# Minibinder mutations against a TACK group acetyltransferase

The target is ribosomal-protein-alanine N-acetyltransferase from the TACK group.

Target sequence: MNFRRARLEDLDEIMRIEELCFKPSERFSRETYESLLSRKGVAFIVAEIDGRIVGFVAAEARGLKGYVYTINVHPEYQGKGIGKALMKEMETRMRDVGVRIMELEVRVDNKKAVKMYESLGYSTVFFLPSYYGPGKNGYLMRKRISEG

Starting binder sequence: DEEIREALEELREVLRERLVERKGVSEEDFELIMRQIGDVEYNVLKGFKERGELEDVDKIIEAVLRAGRRFFRRSGARKLLAILERVFDDVVR

This is the structural model for those sequences.
Amino acid sequence: MNFRRARLEDLDEIMRIEELCFKPSERFSRETYESLLSRKGVAFIVAEIDGRIVGFVAAEARGLKGYVYTINVHPEYQGKGIGKALMKEMETRMRDVGVRIMELEVRVDNKKAVKMYESLGYSTVFFLPSYYGPGKNGYLMRKRISEG
Amino acid sequence: DEEIREALEELREVLRERLVERKGVSEEDFELIMRQIGDVEYNVLKGFKERGELEDVDKIIEAVLRAGRRFFRRSGARKLLAILERVFDDVVR
Repeated sequence: MNFRRARLEDLDEIMRIEELCFKPSERFSRETYESLLSRKGVAFIVAEIDGRIVGFVAAEARGLKGYVYTINVHPEYQGKGIGKALMKEMETRMRDVGVRIMELEVRVDNKKAVKMYESLGYSTVFFLPSYYGPGKNGYLMRKRISEG
Repeated sequence: DEEIREALEELREVLRERLVERKGVSEEDFELIMRQIGDVEYNVLKGFKERGELEDVDKIIEAVLRAGRRFFRRSGARKLLAILERVFDDVVR
């Protein structure tokens, strides 16, 4: 398994994974992904197996704070630790540019993702009523990443 | 629900003060943002009411702005998303 920076030509494959992972009401637009792929300060990392993208993460550094926009693993490759590995790779890059605090949102009912983030050192700091739509609540989770 | 409608009016007044008056968001852009995220505001406020938390103004503002950014990331409203992202850290404190 190989990690590399995402490129604009990866967009179709990224969108395909997005469609497999999320209901339409939860998907980012193609325009948002184009913006994340071209924006300075964004770490957009893909995981590859045999030349095929199997997952990705996008996060942005703004001073000492980093924000995770999205993390996806292709359904056929889930349960293999790829999401956790993507998060670790992203955090290393965020730390290297001076980020000390990471934030993300996650659905309250996505227990697998919540457990994964907790295993990485994230803690729930706020409840976000209807963040994902009517009655679809989120957690704001936060982690202090040490400078070393 | 009358309580939620009152809270929505109050929320929009605070958001206008923080975005337009303090951060220089244009009146036109503010009105467009509010029109586009109206249901987001209502649903978030309803959730705070169900939890007995309608008086937590700063938490409500943060939750609404986070949900608004998500809404625009889904819809692809690049200009409006950029406005919210630019002012978020200063408005949410």

All structures and binding outcomes here are computed, and none has been checked by experiment.

## 1. Positions 73, 78 and 85

The first mutant changes the binder's Arg73 to Met, Arg78 to Val and Glu85 to Leu. It scores above the starting design and becomes the current lead. Met73 still lies against target Phe28, Thr32 and Tyr69 but leaves Tyr67, which binder Arg69 takes up while also forming a salt bridge to Glu105. Val78 meets target Glu31, and Leu85 gives up both a salt bridge to Arg39 and an acidic pairing with Glu60. Uncharged side chains may suit this partly aromatic surface, though no mutation is isolated.

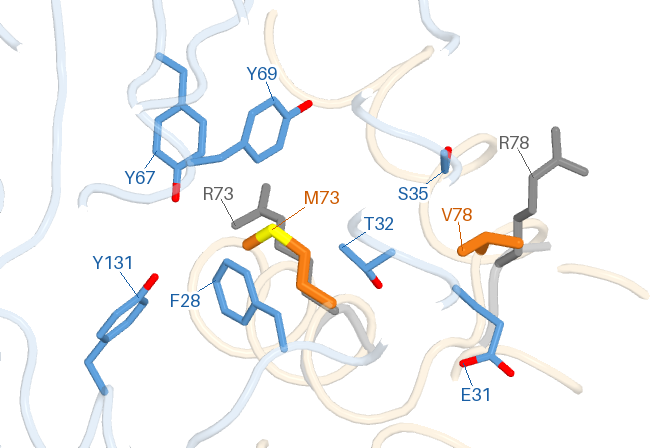
Arg73 to Met and Arg78 to Val near target Phe28, Glu31, Thr32 and Tyr69, with old side chains gray, new ones orange and target residues blue. Throughout, dashed lines are the polar contacts of just the one model drawn; the discussion ignores those that don't recur across predictions.

## 2. Positions 59 and 70

Mutating Lys59 to Arg and Arg70 to Gln leaves the score about level, so the current lead stays. Either basic residue at 59 rests on target Phe126. Gln70 keeps target Tyr131 and trades Tyr132 for Phe28, plausibly an even exchange of aromatic partners.

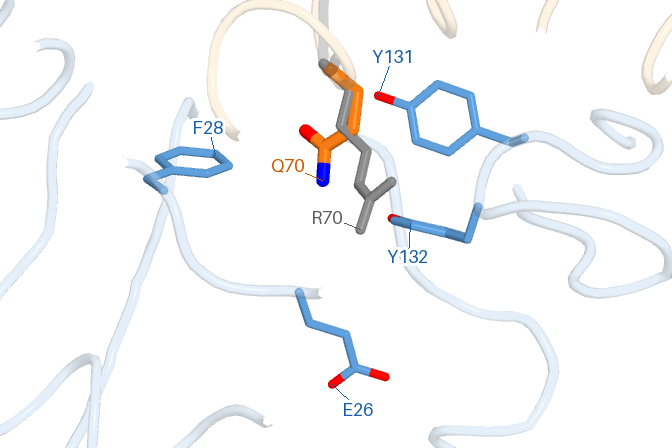
Arg70 to Gln beside target Phe28, Tyr131 and Tyr132.

## 3. Positions 66, 69, 70 and 73

With Arg66 to Val, Arg69 to Phe, Arg70 to Tyr and Met73 to Glu, the binder is predicted to bind far worse than the current lead. No reliable complex emerges, so explanations rest on the old contacts. The mutant removes both arginines that pair with target Glu103 and Glu105 and puts a charge where Met73 covers Phe28. Either change could be costly.

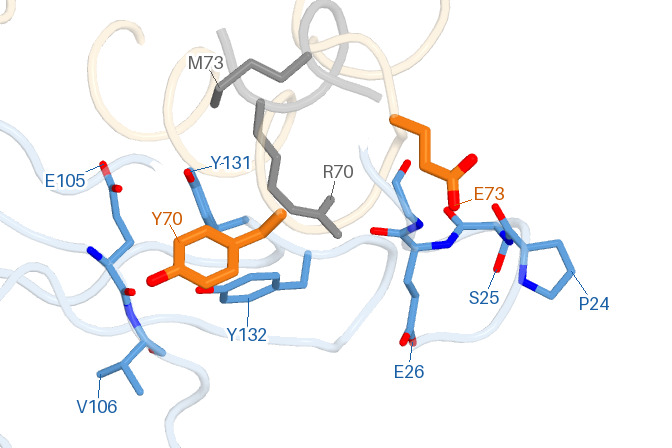
Met73 to Glu and Arg70 to Tyr, overlaid on the current lead's pose, with target Glu26, Glu105, Tyr131 and Tyr132.

## 4. Positions 43, 48, 72 and 74

This mutant combines Asn43 to Asp, Phe48 to Tyr, Phe72 to Thr and Arg74 to Phe, and it scores far below the current lead. Its placement is uncertain. In the lead, Asn43 and Phe48 meet the target loop at Pro129, Ser130 and Pro134, while Arg74 hydrogen-bonds to the Ser25 backbone. Phe72 only grazes the target, so shrinking it might instead disturb the binder's fold.

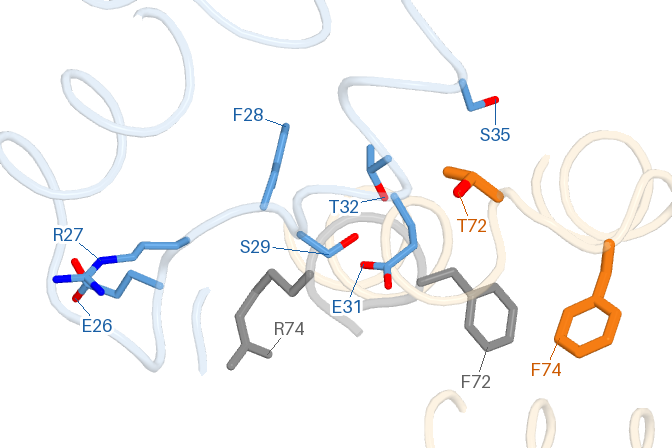
Arg74 to Phe and Phe72 to Thr, superimposed on the current lead's pose, near target Glu26, Phe28 and Thr32.

## 5. Positions 32 and 75

The binder carrying Leu32 to Glu and Ser75 to Thr is predicted to bind better and becomes the current lead. Binder position 32 has no lasting target contact, and either residue at 75 only brushes target Ser29. Arg74 also loses contact with target Phe28. The contacts do not explain the gain.

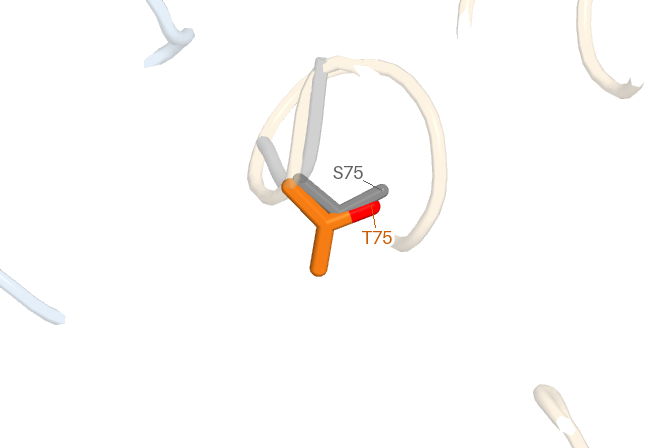
Ser75 to Thr, with no target residue close enough to be drawn.

## 6. Positions 70 and 73

Changing Arg70 to Val and Met73 to Gly gives a mutant that scores far below the current lead. Val70 still reaches target Tyr131 and Tyr132. Gly73 retains the backbone hydrogen bonds to target Ser29 and Thr32 but has no side chain to cover Phe28, Thr32 and Tyr69. That lost packing is a likely cost, although binder Asn43 and Arg74 also lose hydrogen bonds.

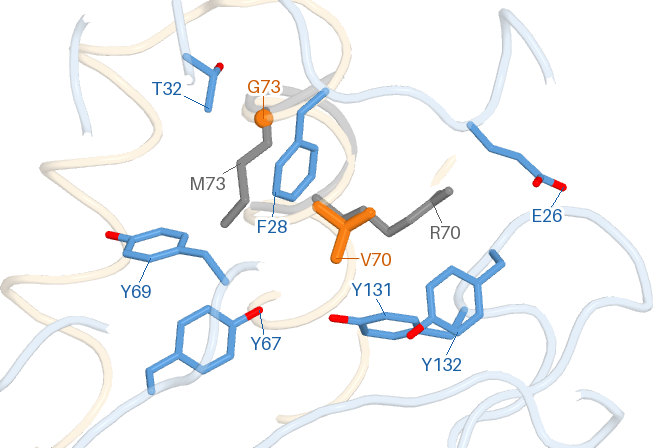
Met73 to Gly and Arg70 to Val among target Phe28, Thr32, Tyr69, Tyr131 and Tyr132.

## 7. Positions 63 and 78

Ala63 to Val with Val78 to Gln is predicted to bind about as well as the current lead and is not kept. Val63 gains contact with target Leu128 as binder Arg66 loses it. Gln78 swaps packing against target Glu31 for hydrogen bonds to Thr32 and Ser35, suggesting that this site also accepts a polar side chain.

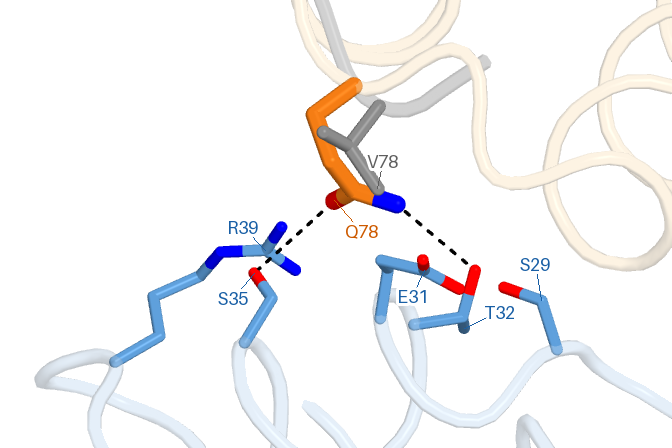
Val78 to Gln beside target Glu31, Thr32 and Ser35.

## 8. Positions 51, 74, 75 and 86

Together, Arg51 to Pro, Arg74 to Ile, Thr75 to Ser and Arg86 to Lys score far below the current lead. The model cannot place this binder with confidence. Proline is a plausible cause, since it can break the second helix and replaces the side chain lying on target Phe127. The other mutations affect contacts with target Ser25 and Glu26 and marginal ones with Ser29 and Arg62.

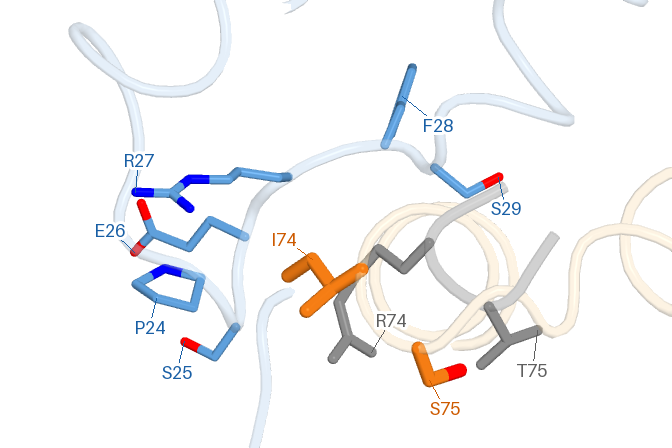
Arg74 to Ile and Thr75 to Ser, overlaid on the current lead's pose, beside target Ser25, Glu26 and Ser29.

## 9. Positions 63, 67 and 70

A mutant with Ala63 to Gly, Ala67 to Asn and Arg70 to Ala is predicted to bind far worse than the current lead. It yields no dependable binding geometry. In the lead, Ala67 and Arg70 both contact target Tyr131, and Arg70 also reaches Tyr132. The mutations may uncover these rings, and glycine and asparagine both favor a helix less than alanine does.

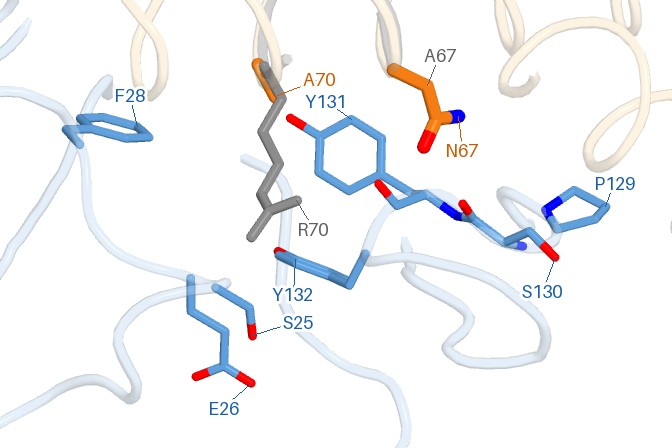
Arg70 to Ala and Ala67 to Asn, placed on the current lead's pose, near target Tyr131 and Tyr132.

## 10. Positions 44, 62, 66 and 78

Here the mutations are Val44 to Thr, Glu62 to Ala, Arg66 to Gln and Val78 to Gln, and the score falls far below the current lead's. Gln66 replaces salt bridges to target Glu103 and Glu105 with a hydrogen bond to Glu105, and no longer reaches Leu128 or Leu140. Ala62 loses target Phe126, while Thr44 stays peripheral. Since Gln78 was tolerated in mutant 7, the losses at 62 and 66 are likelier causes.

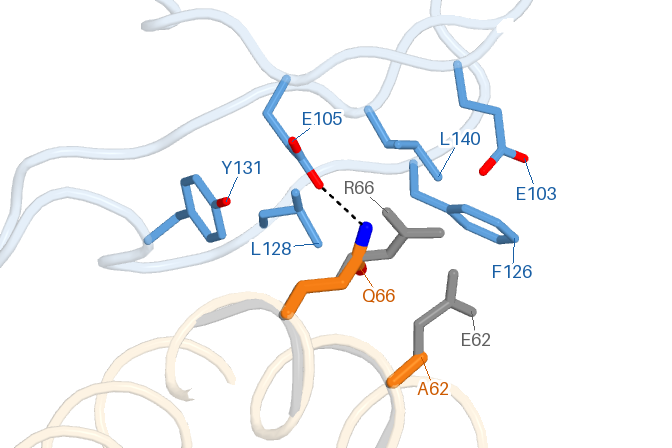
Arg66 to Gln and Glu62 to Ala facing target Glu103, Glu105, Phe126, Leu128 and Leu140.

## 11. Positions 43, 76 and 85

Introducing Asn43 to Ser, Gly76 to Arg and Leu85 to Tyr gives a binder that scores far below the current lead. Ser43 preserves the old contacts, Arg76 trades a backbone hydrogen bond to target Ser29 for a salt bridge to Glu31, and Tyr85 settles against target Arg39, Arg62 and Tyr69. These contacts do not account for the drop. The binder's loop may need the backbone flexibility of Gly76.

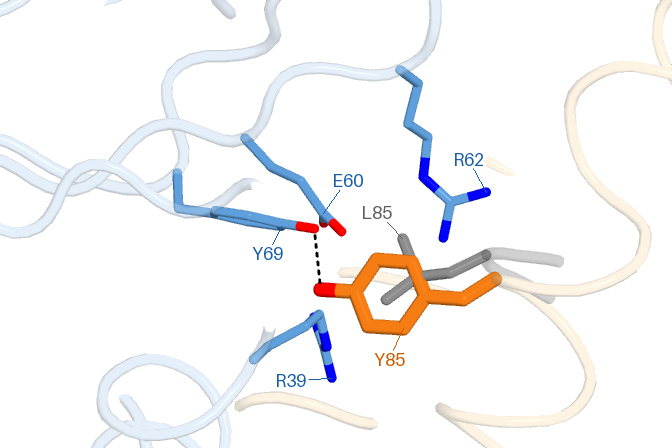
Leu85 to Tyr beside target Arg39, Glu60, Arg62 and Tyr69.

## 12. Positions 44, 67 and 85

The combination of Val44 to Asn, Ala67 to Ile and Leu85 to Glu is predicted to bind far worse than the current lead. Asn44 hydrogen-bonds to the target's Pro129 backbone, and Ile67 stays on Tyr131. Glu85 regains its salt bridge to target Arg39 but sits near Glu60 again. Meanwhile, binder Asn43 loses its bond to Ser130 and Asp89 its salt bridge to Arg62, which may outweigh the gains.

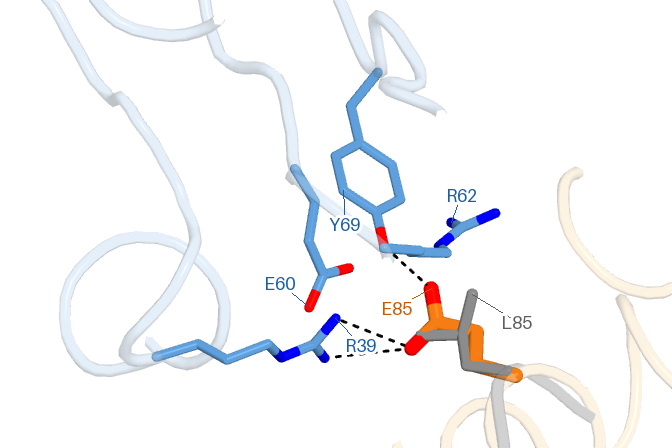
Leu85 to Glu among target Arg39, Glu60, Arg62 and Tyr69.

## 13. Positions 4, 23, 68 and 74

With Ile4 to Val, Lys23 to Gln, Gly68 to Ala and Arg74 to Val, the mutant scores above the current lead and replaces it. Only position 74 contacts the target: valine gives up the Ser25 hydrogen bond and the Glu26 contact to lie against Arg27. Removing a positive charge near that arginine may help, as may alanine stabilizing the third helix, but the effects cannot be separated. The result suggests that losing the Ser25 bond does not by itself explain mutants 4, 6 and 8.

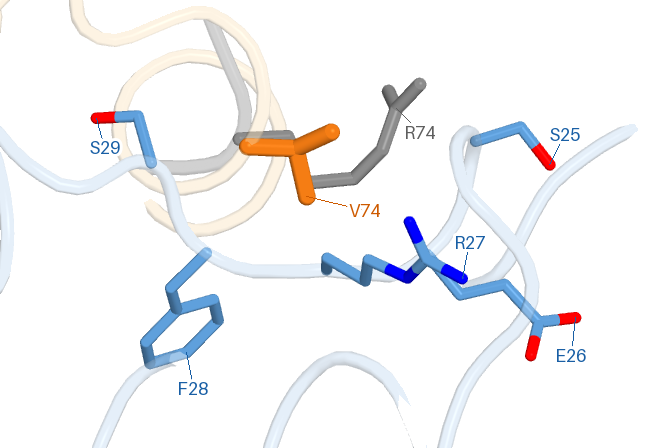
Arg74 to Val beside target Ser25, Glu26 and Arg27.

## 14. Positions 23, 78 and 85

Gln23 to Ala, Val78 to Leu and Leu85 to Glu score about the same as the current lead, which is retained. Position 23 remains off the interface, and Leu78 adds contact with target Thr32. Glu85 forms salt bridges to target Arg39 and Arg62, but binder Asp89 shifts from Arg62 to Lys65 and binder Arg69 leaves Tyr67. Gains and losses may cancel, and Glu85 alone seems unlikely to explain mutant 12.

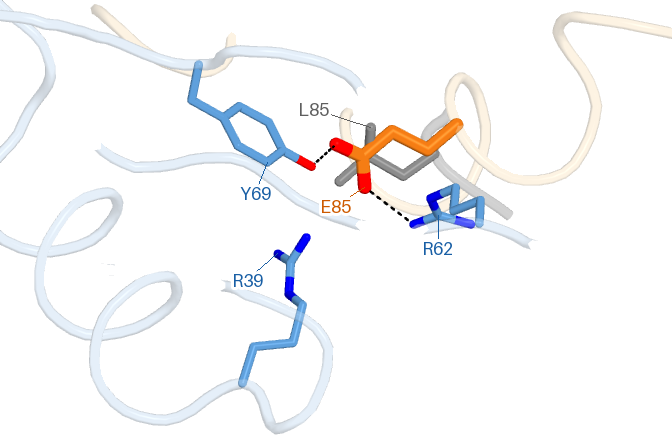
Leu85 to Glu with target Arg39, Arg62 and Tyr69.

## 15. Positions 66 and 69

Mutating Arg66 to Glu and Arg69 to Lys produces a binder predicted to bind far worse than the current lead. No trustworthy complex is obtained. Glu66 would face target Glu103 and Glu105, probably turning attraction into repulsion. Lys69 keeps its charge but may not reproduce arginine's contacts with target Tyr67.

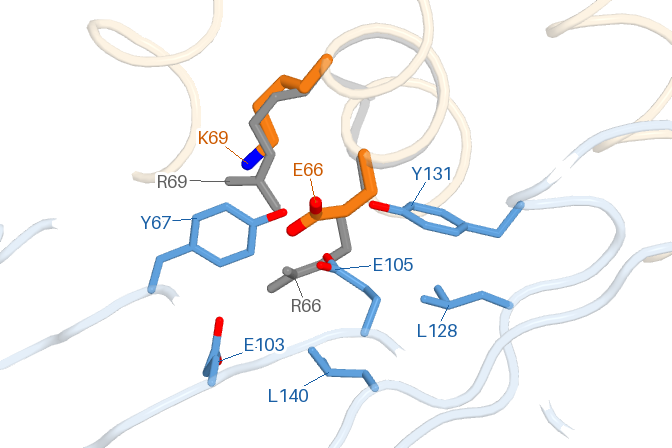
Arg66 to Glu and Arg69 to Lys, superimposed on the current lead's pose, near target Tyr67, Glu103 and Glu105.

## 16. Positions 51, 63 and 73

The mutant bearing Arg51 to Gly, Ala63 to Asn and Met73 to Lys scores far below the current lead. Its position on the target is unresolved. Gly51 removes the side chain contacting target Phe127, Asn63 puts a polar group near Leu128, and Lys73 brings charge to Phe28 and Tyr69. Arg73 formed an interface in the starting design, so positive charge there is probably not the whole explanation.

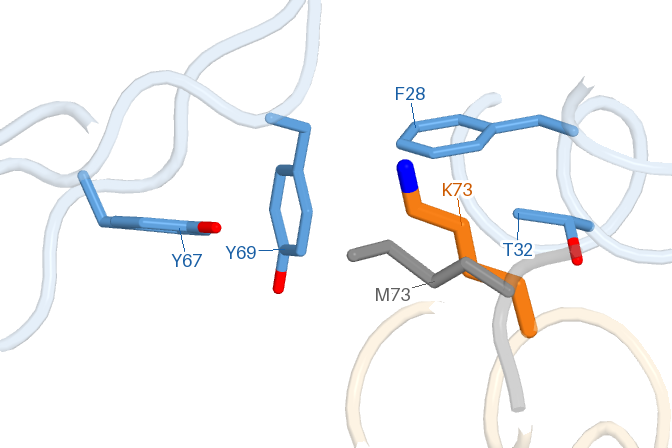
Met73 to Lys, overlaid on the current lead's pose, with target Phe28, Thr32, Tyr67 and Tyr69.

## 17. Positions 51 and 73

Arg51 to Tyr with Met73 to Arg is predicted to bind worse than the current lead and is not kept. Tyr51 retains target Phe127 and adds Pro129 and Asn137. Arg73 hydrogen-bonds to target Tyr67 and Tyr131, but binder Arg69 loses Tyr67 and Asp89 loses its salt bridge to Arg62. Together with mutant 1, this suggests that arginines at 69 and 73 compete for Tyr67.

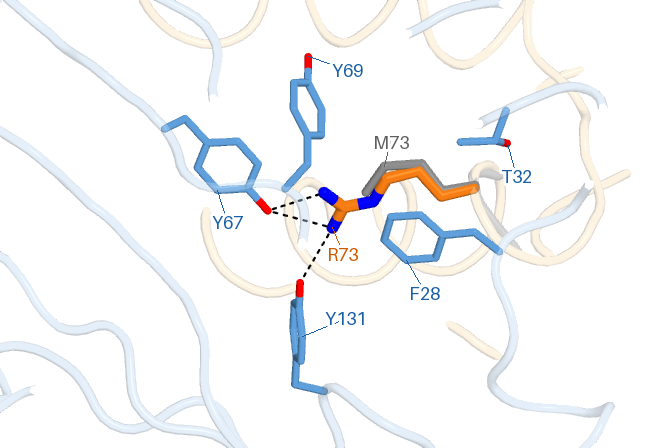
Met73 to Arg among target Phe28, Thr32, Tyr67, Tyr69 and Tyr131.

## Final design and target preferences

Mutant 13 is the best design overall and carries forward the mutations of mutants 1 and 5. It scores far above the starting design, with a confidently predicted interface.

Final binder sequence: DEEVREALEELREVLRERLVERQGVSEEDFEEIMRQIGDVEYNVLKGFKERGELEDVDKIIEAVLRAARRFFMVTGAVKLLAILLRVFDDVVR

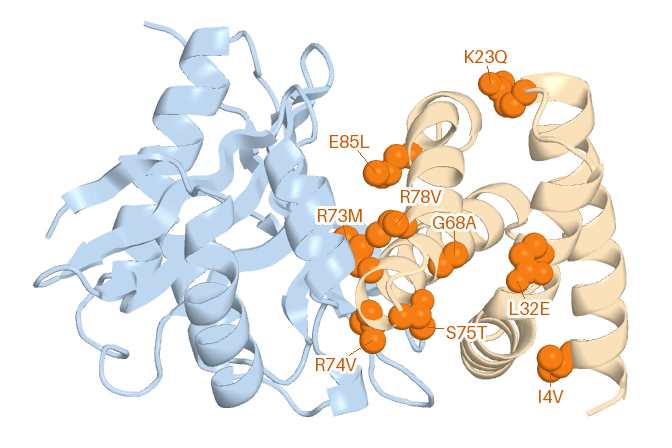
The final complex, with the target pale blue, the binder pale orange and side chains that differ from the start as orange spheres.

The predictions favor an interface centered on the binder's third helix, although every mutant combines changes and single-position preferences remain inferences. Arg66 and Arg69 supply long, positive side chains for target Glu103 and Glu105. Met73 provides flexible, uncharged packing against target Phe28, Thr32 and Tyr69. Small Ala67 and a sizeable residue at 70, arginine or glutamine, cover target Tyr131, while Lys59 and Glu62 lie on Phe126.

Around this center, binder Asn43, Phe48 and Arg51 meet the target from Phe127 to Pro134, and Val74 meets Arg27. Positions 78 and 85 appear more permissive, with Val, Leu or Gln at 78 and Leu or Glu at 85 all occurring in designs level with the lead of the time.

The predictions disfavor combinations that remove the positive charge at 66, put glycine or a charged residue at 73, introduce glycine or proline at 51, or replace Gly76 with arginine. Added hydrogen bonds and salt bridges do not by themselves ensure better predicted binding.